Student: How does a nanobody grip a helical surface where greasy side chains lie beside acidic ones and a polar loop? The target is an EF hand domain-containing protein from Nocardia.

Target sequence: MATGHNYEAIFRVYDTDDSGYLDRDELAAMLREFGATTGTDQFMTDLDLDRNGKLTYSEFAKLCDHLFTSEK

Starting nanobody, numbered sequentially: EVKLVESGGGLVQPGGSLRLSCAASGSIYGPVKMGWYRQTPGKQRDLVADILFRVLTDYGDSVKGRFTISRDNTKNTVYLQMNSLKPEDTAVYYCYGKTFRGESYWGQGTQVTVSS

Tutor: It must cover the greasy groups without stranding polar ones. All structures and binding effects here are computed, not measured. Each candidate carries replacements in the nanobody and is compared with the template, the best design so far.

Student: In CDR3, Phe100 packs against target Met30, Leu31, Phe43, Phe60, Leu63, Leu67 and Phe68. Evaluate phenylalanine 100 to leucine: better, worse or equivalent?

Tutor: Equivalent, as predicted, so the template stays. Leucine keeps only Phe43 and Phe68; the contacts don't explain why that costs so little.

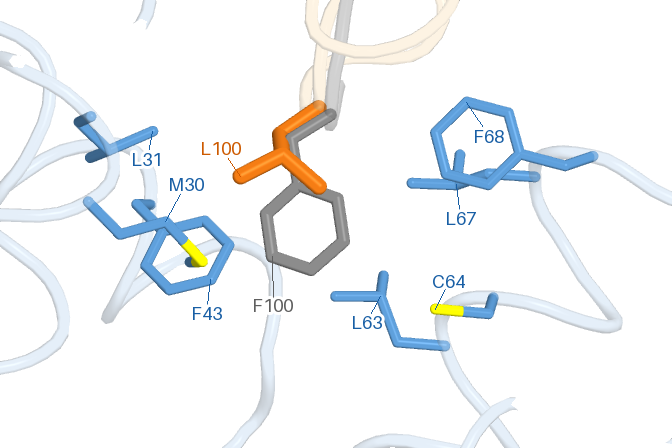
Phenylalanine 100 to leucine near target Phe43 and Phe68, with the old side chain gray, the new orange and target residues blue. The close-ups each come from a single predicted structure, whose polar contacts are dashed; a bond that most other predictions lack is treated as absent in the text.

Student: Does phenylalanine 100 to isoleucine, in that same patch, weaken predicted binding?

Tutor: No, modelled binding looks unaffected. Isoleucine reaches target Leu31, Phe43, Leu63 and Phe68, suggesting that a greasy chain suffices. Phenylalanine stays.

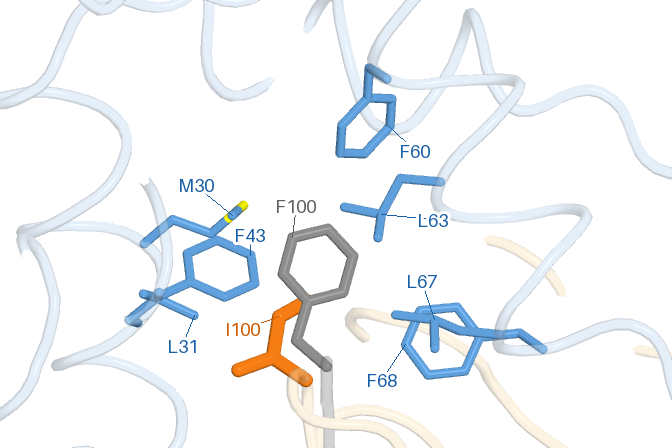
Phenylalanine 100 to isoleucine near target Leu31, Phe43 and Leu63.

Student: In CDR1, Lys33 rests on target Phe68 and hydrogen-bonds to its backbone. Is weaker binding expected from lysine 33 to phenylalanine?

Tutor: Yes, weaker binding is predicted, with no reliable placement on the target. A rigid ring may fit poorly here.

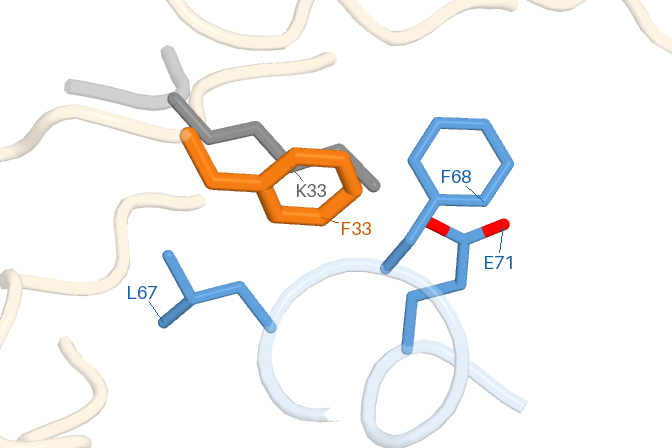
Lysine 33 to phenylalanine near target Leu67 and Phe68.

Student: In CDR2, Phe53 touches target Ile10, Met30 and Phe34. Should phenylalanine 53 to tryptophan, with phenylalanine 100 to serine, be avoided?

Tutor: Yes, predicted binding drops and the pose becomes uncertain. Crowding at 53 or lost hydrophobic cover at 100 could be responsible.

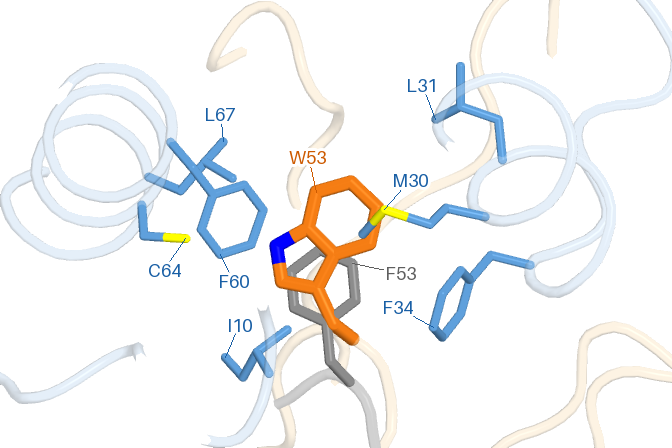
Phenylalanine 53 to tryptophan near target Ile10, Met30 and Phe34.

Student: Is phenylalanine 53 to leucine alone predicted to give a stronger binder?

Tutor: No, a weaker one is predicted, without a dependable pose. Leucine is greasy too, so the ring's size and shape probably matter.

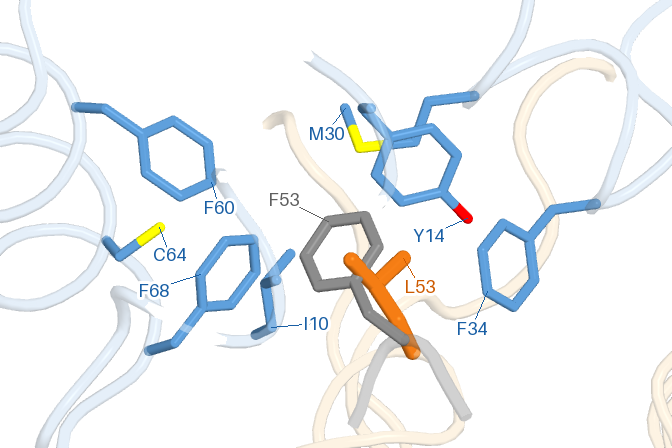
Phenylalanine 53 to leucine near target Ile10, Phe34 and Phe60.

Student: Tyr29 in CDR1 leans on target Phe43, as does Phe100. Evaluate tyrosine 29 to histidine with phenylalanine 100 to histidine.

Tutor: A worse binder is predicted, and no convincing complex forms. Polar rings may suit this greasy surface poorly, though neither replacement is isolated.

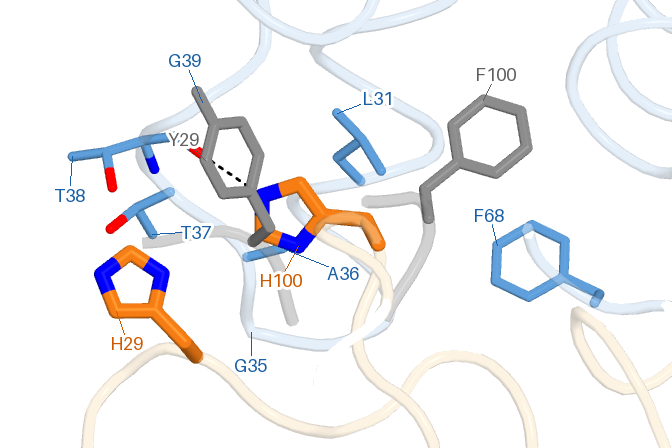
Tyrosine 29 to histidine and phenylalanine 100 to histidine, with target Leu31, Thr37 and Phe68.

Student: Ile28 in CDR1 pairs backbones with target Thr37 and touches Thr38. Does isoleucine 28 to histidine weaken modelled binding?

Tutor: No, predicted binding holds steady, and isoleucine stays. Histidine keeps the pairing and adds hydrogen bonds to Thr38, so the backbone may matter more than the side chain.

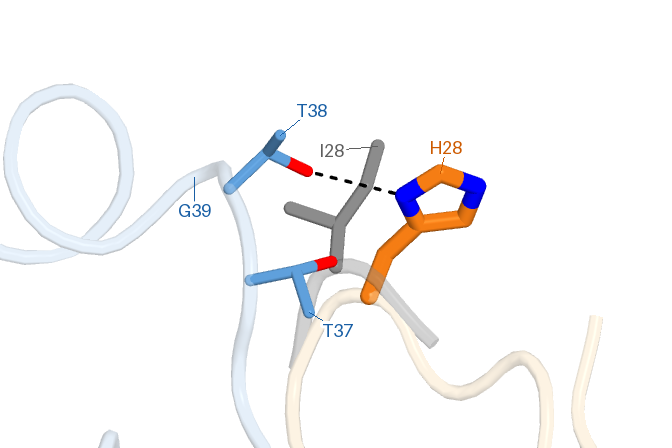
Isoleucine 28 to histidine beside target Thr37 and Thr38.

Student: Ser27 in CDR1 hydrogen-bonds to target Thr37, while Leu56 in CDR2 touches Asn6, Tyr7 and Ile10. Is weaker binding predicted for serine 27 to arginine with leucine 56 to phenylalanine?

Tutor: Yes, weaker binding is expected, with no trustworthy pose. Either larger side chain might crowd its site.

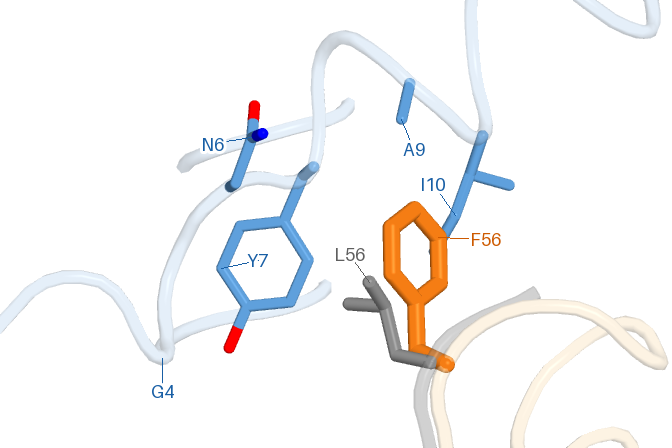
Leucine 56 to phenylalanine, laid onto the template's pose, near target Asn6, Tyr7 and Ile10.

Student: Lys98 in CDR3 touches target Phe68 and hydrogen-bonds to the Leu67 backbone. Should lysine 98 to alanine, with phenylalanine 53 to tryptophan, be avoided?

Tutor: Yes, computed binding drops, leaving the placement unclear. Alanine cannot make that side-chain bond, but tryptophan may also be at fault.

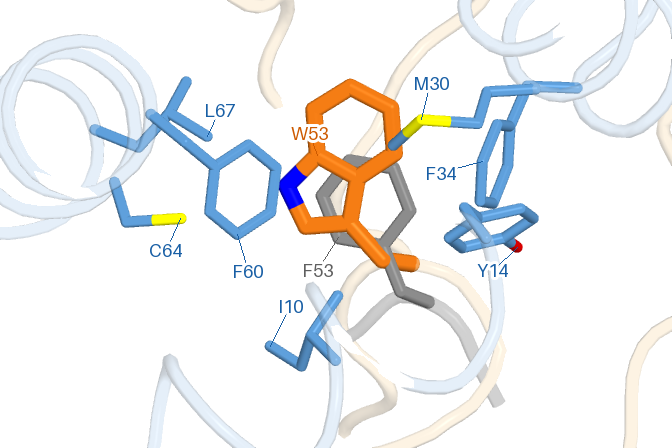
Phenylalanine 53 to tryptophan near target Tyr14, Met30 and Phe34.

Student: Val55 in CDR2 touches target Ala9 and Ile10, and Tyr29 touches Phe43. Is valine 55 to alanine with tyrosine 29 to asparagine expected to give a stronger binder?

Tutor: No, it is predicted to be weaker, with no settled pose. Both replacements shed hydrophobic surface, a plausible cause.

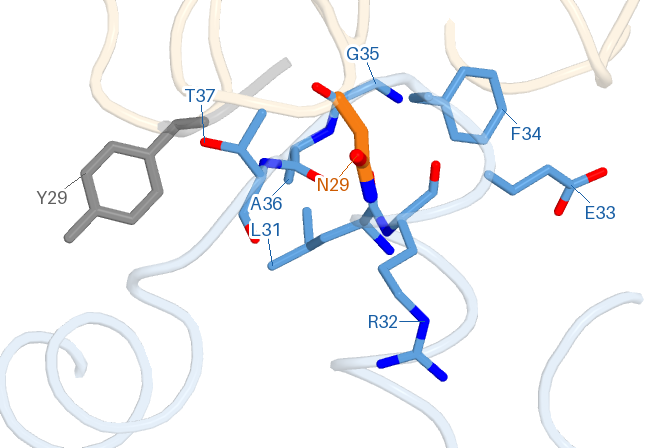
Tyrosine 29 to asparagine, laid onto the template's pose, near target Leu31, Phe34 and Thr37.

Student: Back beside target Phe68, evaluate lysine 33 to serine.

Tutor: Worse, by prediction, and the docking is unreliable. Serine is probably too short to cover that ring.

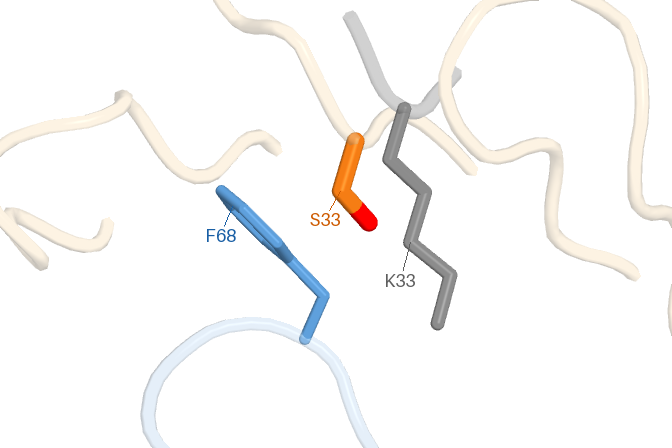
Lysine 33 to serine beside target Phe68.

Student: Arg101 in CDR3 touches target Phe43 and forms a salt bridge with Asp46; Ile28 lies along Thr37 and Thr38. Does arginine 101 to leucine with isoleucine 28 to glycine weaken computed binding?

Tutor: No, it strengthens predicted binding, and this candidate becomes the template. Gly28 hydrogen-bonds through its backbone to both threonines, while Leu101 packs against target Asp46 and Leu47. Glycine's flexibility may ease the pairing, and the salt bridge seems dispensable, but the credit cannot be divided.

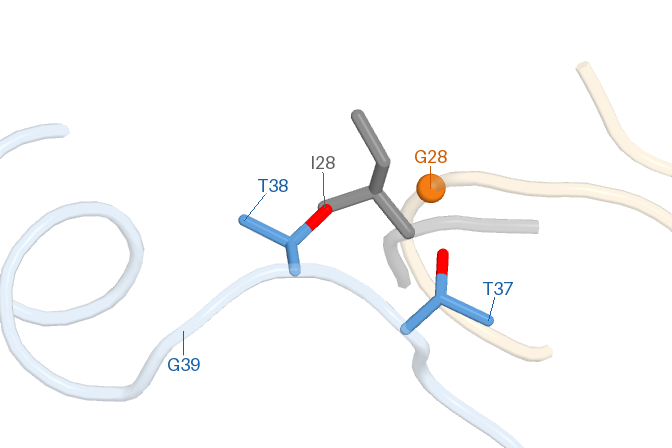
Isoleucine 28 to glycine beside target Thr37, Thr38 and Gly39.

Student: Lys33 still bonds to target Phe68. Is weaker binding expected from lysine 33 to leucine?

Tutor: No, comparable binding is predicted, so the template stands. Leucine keeps the packing without the hydrogen bond, and the binder's Tyr96 and Lys98 release target Glu71. Given the phenylalanine and serine results, a medium-sized aliphatic chain seems to be what counts.

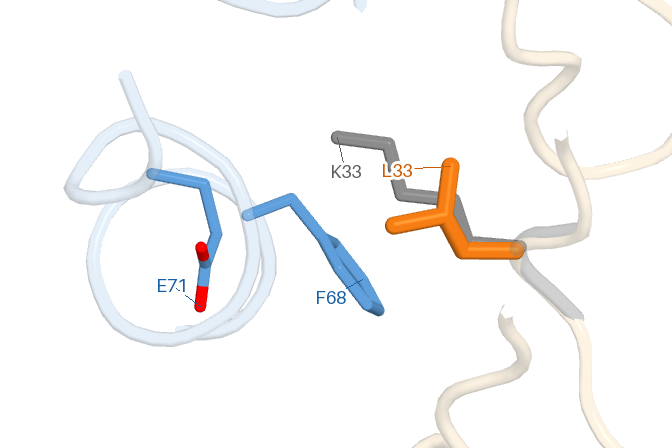
Lysine 33 to leucine near target Phe68 and Glu71.

Student: Gly102 in CDR3 only grazes target Leu67. Should glycine 102 to tryptophan, with lysine 33 to leucine, be avoided?

Tutor: No, it boosts predicted binding, and both enter the template. Trp102 spreads over target Leu47, Leu63, His66 and Leu67, while Leu33 rests on Phe68. Since Leu33 alone is neutral, the gain likely comes from the indole covering surface that glycine leaves bare.

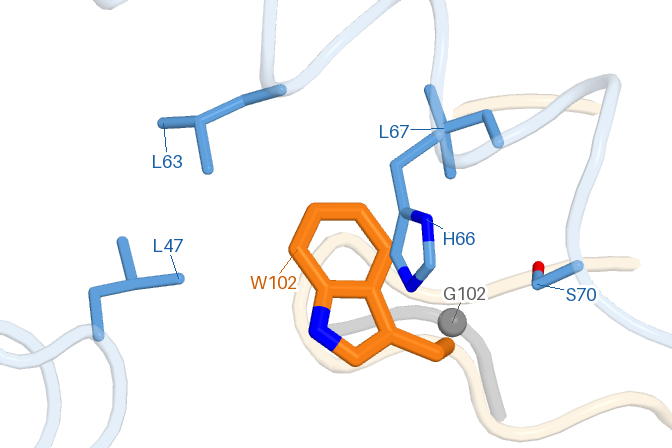
Glycine 102 to tryptophan near target Leu47, Leu63, His66 and Leu67.

Student: Tyr29 now touches target Thr38 and Phe43, and hydrogen-bonds to Asp46 and the Gln42 backbone. Is tyrosine 29 to methionine predicted to give a stronger binder?

Tutor: Yes, stronger in the prediction, and it joins the template. Met29 gives up those bonds but nestles against target Leu31, Gly39, Thr40 and Phe43, pairing backbones with Thr38. A flexible, greasy chain probably fits this niche better.

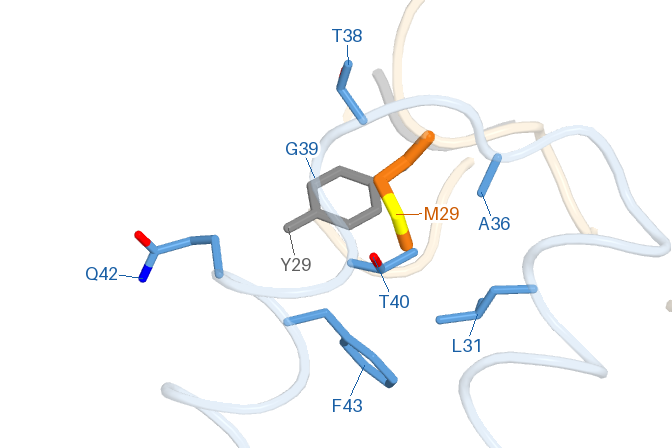
Tyrosine 29 to methionine near target Leu31, Thr38, Thr40 and Phe43.

Student: Val55 touches target Ile10, and framework Tyr96 touches Lys72. Evaluate valine 55 to glutamine with tyrosine 96 to aspartate.

Tutor: Predicted binding is worse, so neither is kept. Gln55 retains Ile10 and bonds to its backbone, but Asp96 finds no lasting partner, and the binder's Ser104 also loses Lys72. That lost packing may be the cost, though glutamine could contribute.

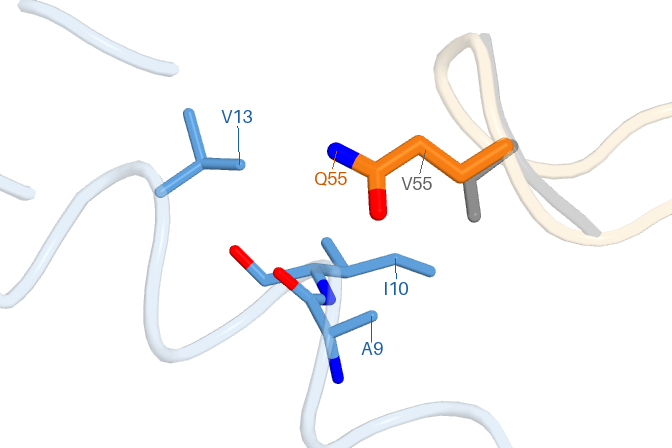
Valine 55 to glutamine near target Ala9, Ile10 and Val13.

Student: Which design is best overall?

Tutor: The one carrying Gly28, Met29, Leu33, Leu101 and Trp102. It is predicted to bind far better than the start, with moderate confidence in its interface.

Final sequence: EVKLVESGGGLVQPGGSLRLSCAASGSGMGPVLMGWYRQTPGKQRDLVADILFRVLTDYGDSVKGRFTISRDNTKNTVYLQMNSLKPEDTAVYYCYGKTFLWESYWGQGTQVTVSS

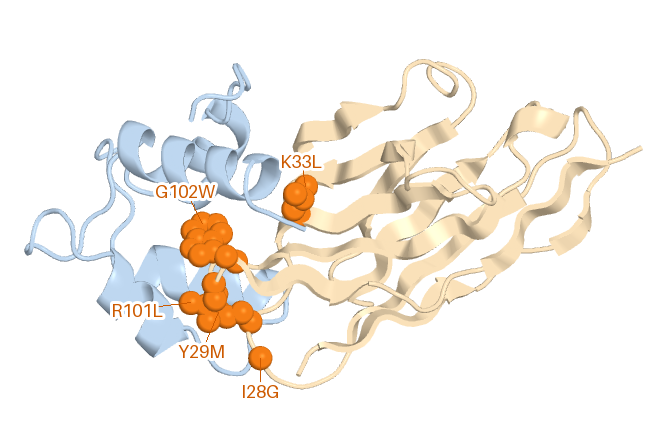
The final complex, target pale blue and binder pale orange, with changed side chains as orange spheres.

Student: What does this target want from a binder?

Tutor: The predictions favor broad hydrophobic cover, edged by backbone pairing between binder positions 28 and 29 and the target's Thr37–Thr38 loop. They favor phenylalanine at 53 against target Ile10, Met30 and Phe34, methionine at 29 against Leu31 and Phe43, and tryptophan at 102 over Leu63, His66 and Leu67. Position 100 accepts several greasy side chains, 33 suits leucine or lysine, and 101 needs no charge, at least alongside Gly28.

They argue against leucine at 53 and phenylalanine or serine at 33. Tryptophan at 53 and polar replacements at 29, 55, 96 or 100 also look risky, although that evidence comes only from paired changes.